Designing a nanobody against a RidA family protein

The target is a RidA family protein from Halobacteria: MRQIETSEVAPSSAPLSQAIVEGDLVFASGQIPREPDGTIITGDIKEQTAQVMENLSSILEESGSSLDNVIKSTVFLTDTEHFDGFNDMYAKYMNEPYPARSAFIVASLARTEIDVEVEVIAKIDE

The starting nanobody, with each chain numbered sequentially: QVQLQESGGGLVQAGGSLRLSCAASGNIRNINYMGWYRQAPGKEREFVAAIVKRGVAWYADSVKGRFTISRDNAKNTVYLQMNSLKPEDTAVYYCASGFKTYWGQGTQVTVSS

A model of the two together, with the target as the first chain:
Amino acid sequence: MRQIETSEVAPSSAPLSQAIVEGDLVFASGQIPREPDGTIITGDIKEQTAQVMENLSSILEESGSSLDNVIKSTVFLTDTEHFDGFNDMYAKYMNEPYPARSAFIVASLARTEIDVEVEVIAKIDE
Amino acid sequence: QVQLQESGGGLVQAGGSLRLSCAASGNIRNINYMGWYRQAPGKEREFVAAIVKRGVAWYADSVKGRFTISRDNAKNTVYLQMNSLKPEDTAVYYCASGFKTYWGQGTQVTVSS
């Protein structure tokens, strides 16, 4: 089990790793729309999603993987109105064939000012 | 502290082209988001285009196919190539970074018919 950490993603004070590598799999912690300096993005869903996907990309690249190697995405949104904007932005980062995906509407995320969180499982190509 | 400086605005005939630039300076460490917004007289500031460090870009519907945003990460500069300009594109164009935390002073674009 190998811990992943990159300065391209803001550090967390919570008891979590940015990602864990076990074998050829990367388990990335759920990313929120937080810039590397810790600033929270409270703009529209496309802006928030862009930052989330950039964070995931940085973590996966540090892990020896990439967004092209994601096999499962789990998506948390705070309102159904965000789904179309989220999908539009998400699709700009992902390529076919798309990963398996679950998407949920939740009452709240850990930060009340954000509307999206995404976690992924990715594969490291040998 | 981040400073943003726009340039490239001016007067152009309808159907013409302009290229705007926005150079970032100061404490520009991990600037990811850079975007363009515009404000026409008597209207609210509206989104035009944005690009992130990896080059993913998106546009307002009103400018898709006519405007192209790009960036040079080595220079911390973002560009807006504006083609097929229309009188309704007339506005002050603002560069923003840090998802609208930092703003430039704006550059005037005027499209005459």

All structures and effects here are model predictions, untested by experiment.

The binder's K100, in CDR3, forms a salt bridge with target E47. Does the K100E variant enhance binding?

Prediction: No, it reduces binding. The variant cannot be placed reliably on the target, probably because an attraction has become a repulsion between negative charges. The starting sequence remains the working design.

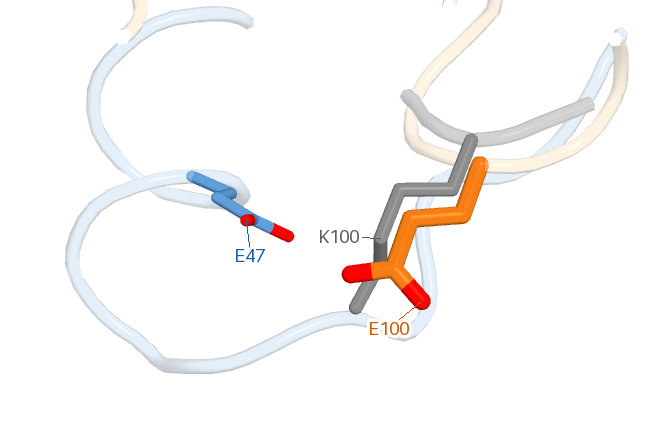
K100E beside target E47, with the old side chain gray, the new one orange and the target blue. Each close-up shows one of several predicted models, with close polar atoms joined by dashes; the discussion ignores those that don't recur across predictions.

In CDR2, the binder's V56 rests against target K92 and Y93. What happens to binding if we go with V56W?

Prediction: Binding gets weaker. No convincing arrangement of the complex emerges. Tryptophan may be too bulky for a spot that accommodates valine, so V56 stays.

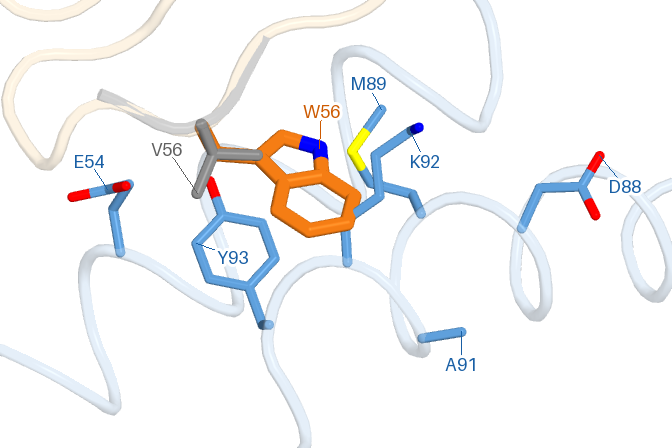
V56W laid onto the earlier pose, near target M89, K92 and Y93.

The binder's F99, in CDR3, lies against target E35, I41, E47 and Q51. Might the F99W variant be expected to bind more poorly?

Prediction: No; it should bind far better. Tryptophan keeps those neighbors and adds a hydrogen bond to Q51. Its broad ring carries an NH that phenylalanine lacks, which likely suits this partly greasy, partly polar patch. F99W joins the working design.

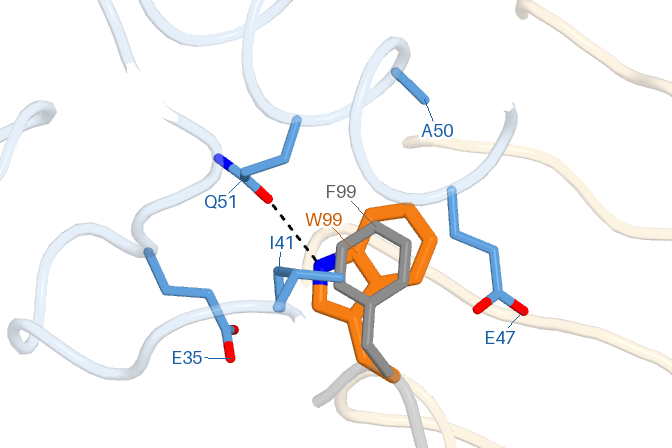
F99W among target E35, I41, E47, A50 and Q51.

Further along CDR3, the binder's T101 has no consistent partner. How would T101R change engagement with the target?

Prediction: It strengthens engagement. Arginine forms a salt bridge with target E35 and leans on T39, while binder N30 settles against target P36. The long, positive side chain seems to reach an acidic loop that threonine cannot. T101R is carried forward.

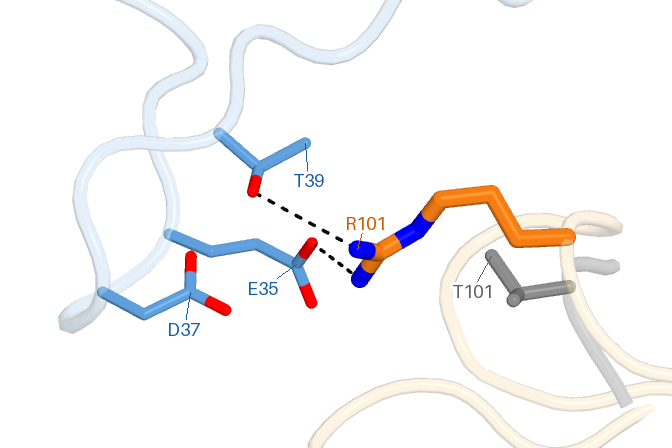
T101R with target E35, D37 and T39.

The binder's Y33, in CDR1, grazes target E47, and its V52, in CDR2, sits against target E54. Does Y33W+V52I compromise recognition of the target?

Prediction: Yes, recognition is badly compromised. The complex has no dependable modelled structure. Both swaps add bulk and might crowd their surroundings, but neither can be blamed individually. Both are dropped.

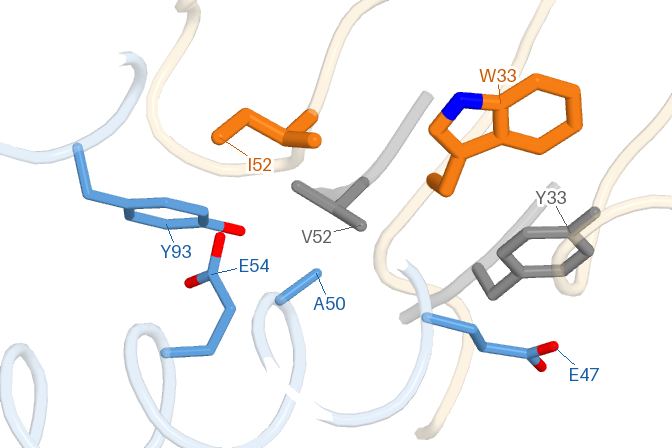
Y33W+V52I near target E47, A50, E54 and Y93.

The binder's R54, in CDR2, lies along target E54 and S57. It forms salt bridges with E54 and E61, and hydrogen bonds with S57, S58 and the E54 backbone. Does R54K compromise binding relative to the working design?

Prediction: Yes, severely. Lysine holds no lasting contact, and binder N30 leaves target P36, although binder W99 gains target A50. Charge alone apparently cannot replace arginine's flat, branched tip, which donates hydrogen bonds in several directions. R54 stays.

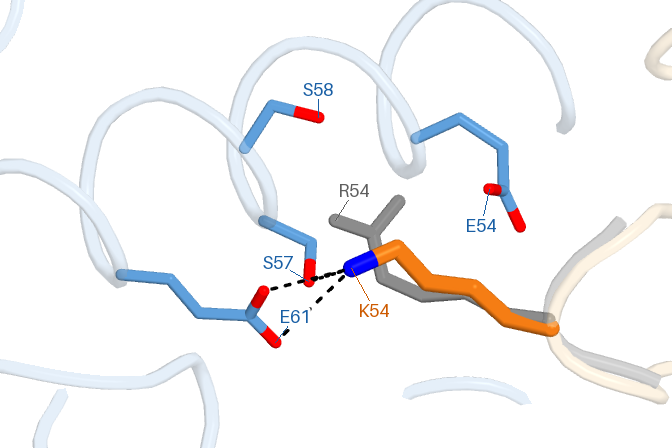
R54K with target E54, S57, S58 and E61.

Back in CDR3, the binder's K100 still pairs with target E47. Does the K100I variant enhance binding?

Prediction: No, it greatly reduces binding. Isoleucine finds no stable partner, and neighboring W99 loses its hydrogen bond to target Q51. Beyond removing the charge, a side chain branched so near the backbone may disturb the loop. The swap is discarded.

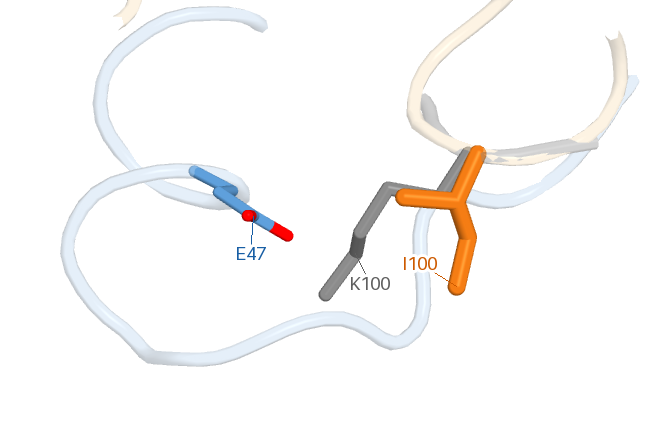
K100I beside target E47.

Serine offers a small, polar replacement for the same lysine opposite target E47. What happens to binding with K100S?

Prediction: Binding gets weaker. Serine makes no sustained contact with the target. It is presumably too short to reach E47, and it has no charge to attract it. Lysine stays.

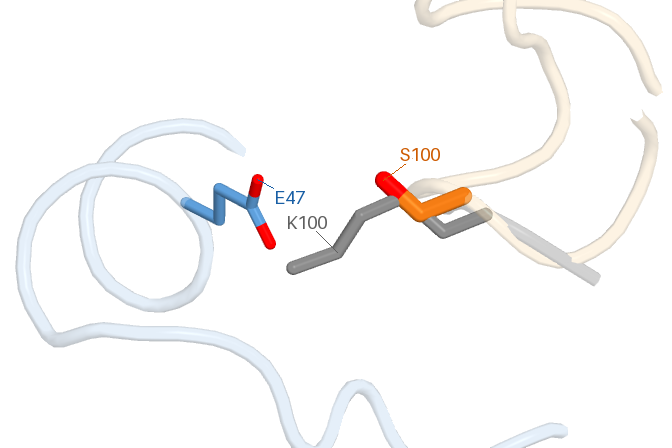
K100S beside target E47.

In the working design, CDR2 residue K53 only brushes target E8. Might the K53R variant be expected to bind more poorly?

Prediction: No; binding should be similar. Arginine does not settle on any target residue. With the charge preserved and the old contact so faint, there seems little to lose. The working design keeps K53.

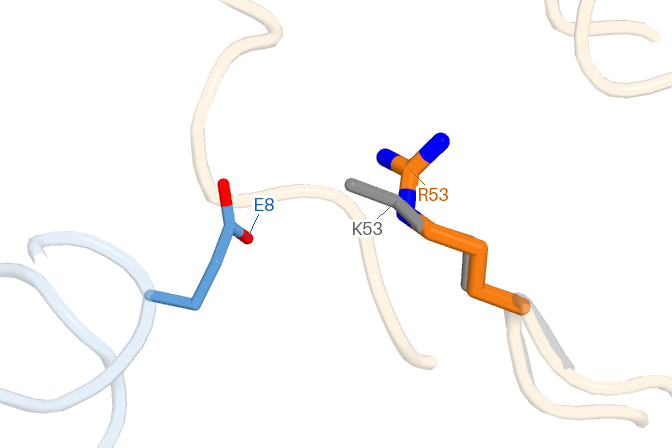
K53R near target E8.

The binder's R54 still grips the target helix at E54, S57, S58 and E61. How would R54Q change engagement with the target?

Prediction: It weakens engagement. The nanobody adopts another pose, with glutamine against target N95. Shorter and neutral, glutamine cannot form arginine's salt bridges, which may have helped hold this design in place. The swap is not kept.

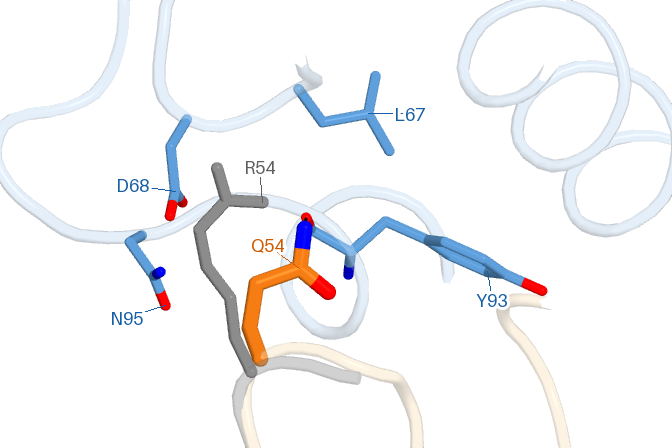
R54Q with the old binder laid onto the new pose, near target L67, D68, Y93 and N95.

The binder's N32, in CDR1, and W99 both hydrogen bond to target Q51, and W99 also presses against E35, I41, E47 and Q51. Does N32H+W99R compromise recognition?

Prediction: Yes, recognition suffers greatly. No trustworthy pose is found. Losing the aromatic ring or disrupting the bonds to Q51 could each be costly, and this variant cannot separate the swaps. Neither is retained.

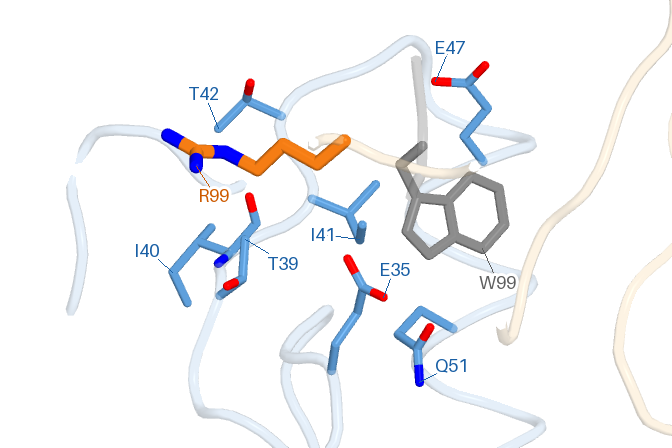
W99R near target E35, I41, E47 and Q51.

K100W puts a large ring in place of the binder's salt bridge to target E47. Does it compromise binding relative to the working design?

Prediction: Yes, it does. Tryptophan spreads across target I41, T42, G43 and E47, but the wider contact apparently fails to repay the lost charge pairing. K100 remains.

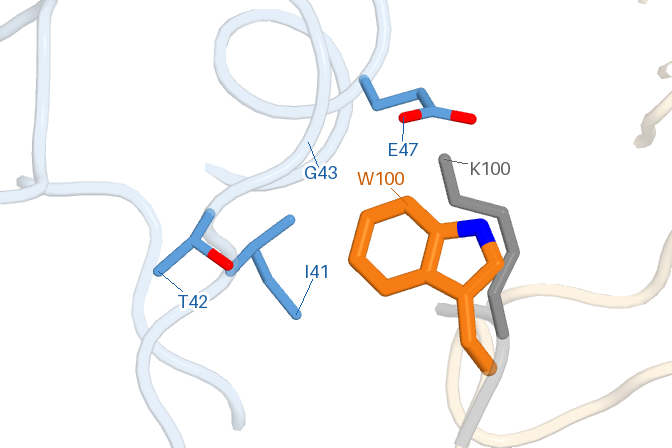
K100W with target I41, T42, G43 and E47.

In CDR2, the binder's R54 bonds to target E54, S57, S58 and E61, while its A57 just skims target K92. Does the R54G+A57D variant enhance binding?

Prediction: No, it reduces binding. The pose shifts, leaving glycine in faint contact with target N95 and aspartate without a regular partner. Losing arginine's network is a plausible cause, though the added negative charge may contribute. Both swaps are set aside.

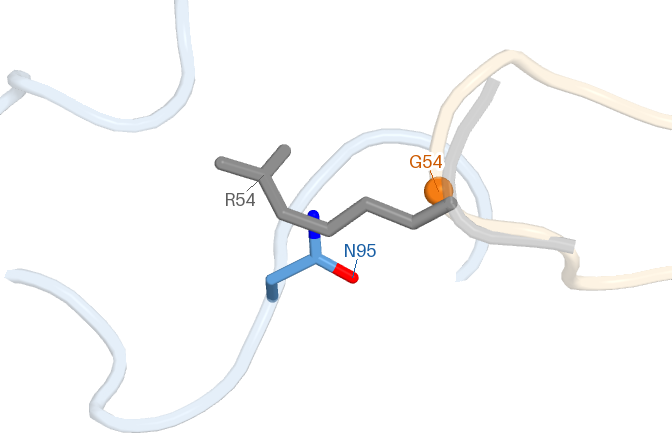
R54G with the old binder laid onto the new pose, near target N95.

The binder's V52 and R54 both meet target E54, and the arginine also reaches S57, S58 and E61. What happens to binding if we go with V52M+R54H?

Prediction: It improves greatly. Methionine touches target A50 as well as E54. Histidine gives up the salt bridges but rests on E54 and hydrogen bonds to it through its own backbone. Elsewhere, binder N32 closes against target Q51, binder W99 reaches target A50, and binder R101 adds a salt bridge to target D37. Flexible methionine may seat the nanobody more snugly on the helix, though this variant alone cannot assign credit. Both swaps enter the working design.

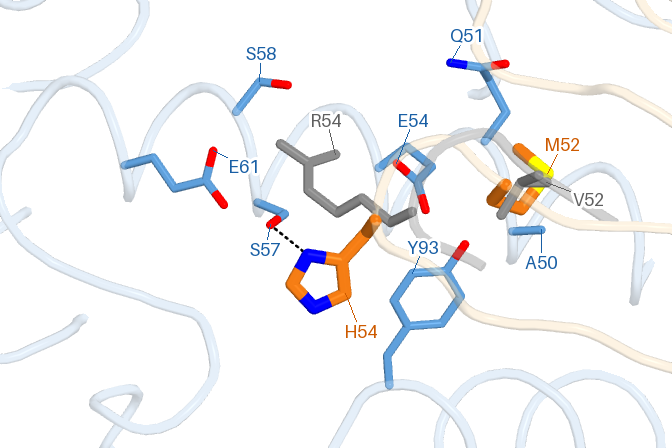
V52M+R54H with target A50, Q51, E54, S57 and E61.

The binder's H54 now lies against target E54, with a backbone hydrogen bond to it. Might the reversal H54R be expected to bind more poorly?

Prediction: No; binding should be similar. Arginine keeps the backbone bond, rebuilds its old network and adds a salt bridge to target E8, while binder N32 loses its hydrogen bond to target Q51. Since either residue serves alongside M52, the preceding gain most likely comes from V52M. H54 stays.

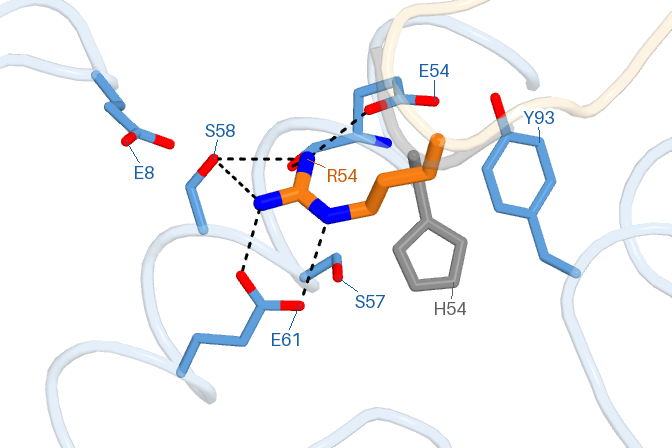
H54R with target E8, E54, S57, S58 and E61.

The binder's A57, in CDR2, makes only glancing contact with target K92. How would A57S change engagement?

Prediction: It leaves engagement roughly unchanged. Serine touches K92 just as lightly, so its hydroxyl probably has little to work with. The working design keeps alanine.

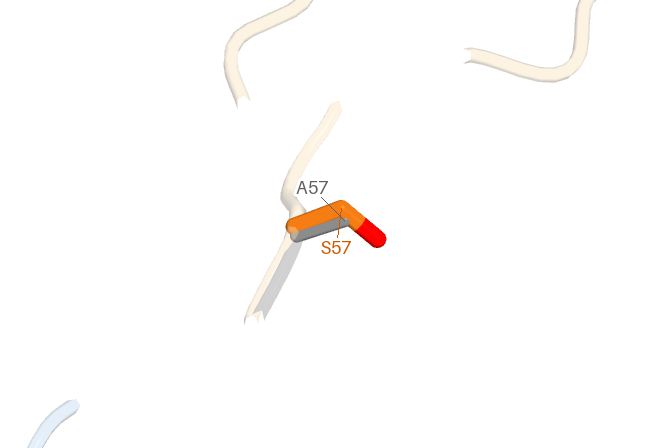
A57S, with no target residue close enough to draw.

In CDR3, the binder's G98 scarcely meets target E35, while its R101 pairs with target E35 and D37 and leans on T39. Does G98K+R101F compromise recognition?

Prediction: Yes, recognition is heavily compromised. Lysine picks up a salt bridge to target D37, but phenylalanine finds no lasting contact, and binder W99 no longer lies snugly against target Q51. The relocated charge seems a poor substitute for R101, although replacing glycine could also strain the loop. Neither swap is kept.

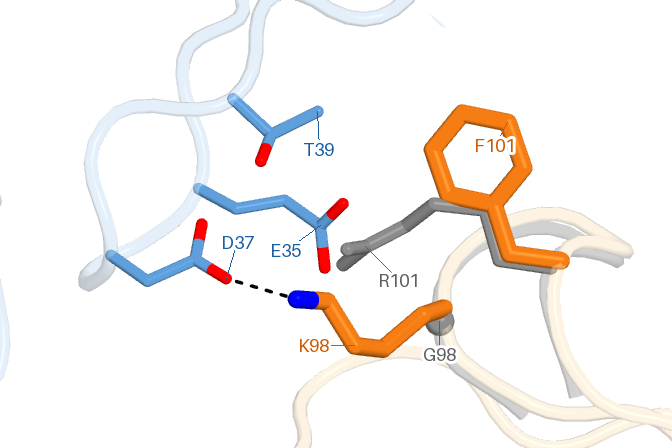
G98K+R101F with target E35, D37 and T39.

The best design overall is V52M+R54H+F99W+T101R, with a confidently modelled interface and predicted binding far better than the start: QVQLQESGGGLVQAGGSLRLSCAASGNIRNINYMGWYRQAPGKEREFVAAIMKHGVAWYADSVKGRFTISRDNAKNTVYLQMNSLKPEDTAVYYCASGWKRYWGQGTQVTVSS

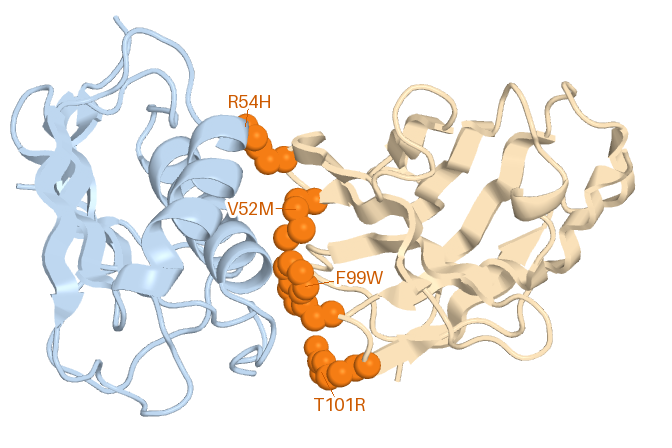
The final complex, with the target pale blue, the binder pale orange and side chains changed from the start as orange spheres.

The predictions favor a CDR3 that brings an aromatic ring and positive charges to this acidic surface. Binder position 99 does best with tryptophan, covering target I41 and A50 while hydrogen bonding to Q51. Position 100 prefers lysine, facing target E47, over the acidic, aliphatic, small polar and aromatic alternatives tried. Position 101 benefits from arginine, which reaches target E35 and D37.

In CDR2, they favor methionine at binder position 52, against target A50 and E54. With it in place, histidine and arginine serve about equally at binder position 54; lysine and glutamine, tried only alongside V52, fall short of arginine. Binder position 56 prefers compact valine to tryptophan, while conservative swaps at 53 and 57 change little. The main things to avoid are stripping positive charge from CDR3, adding bulk at 56, and assuming that a side chain with more contacts must give stronger predicted binding.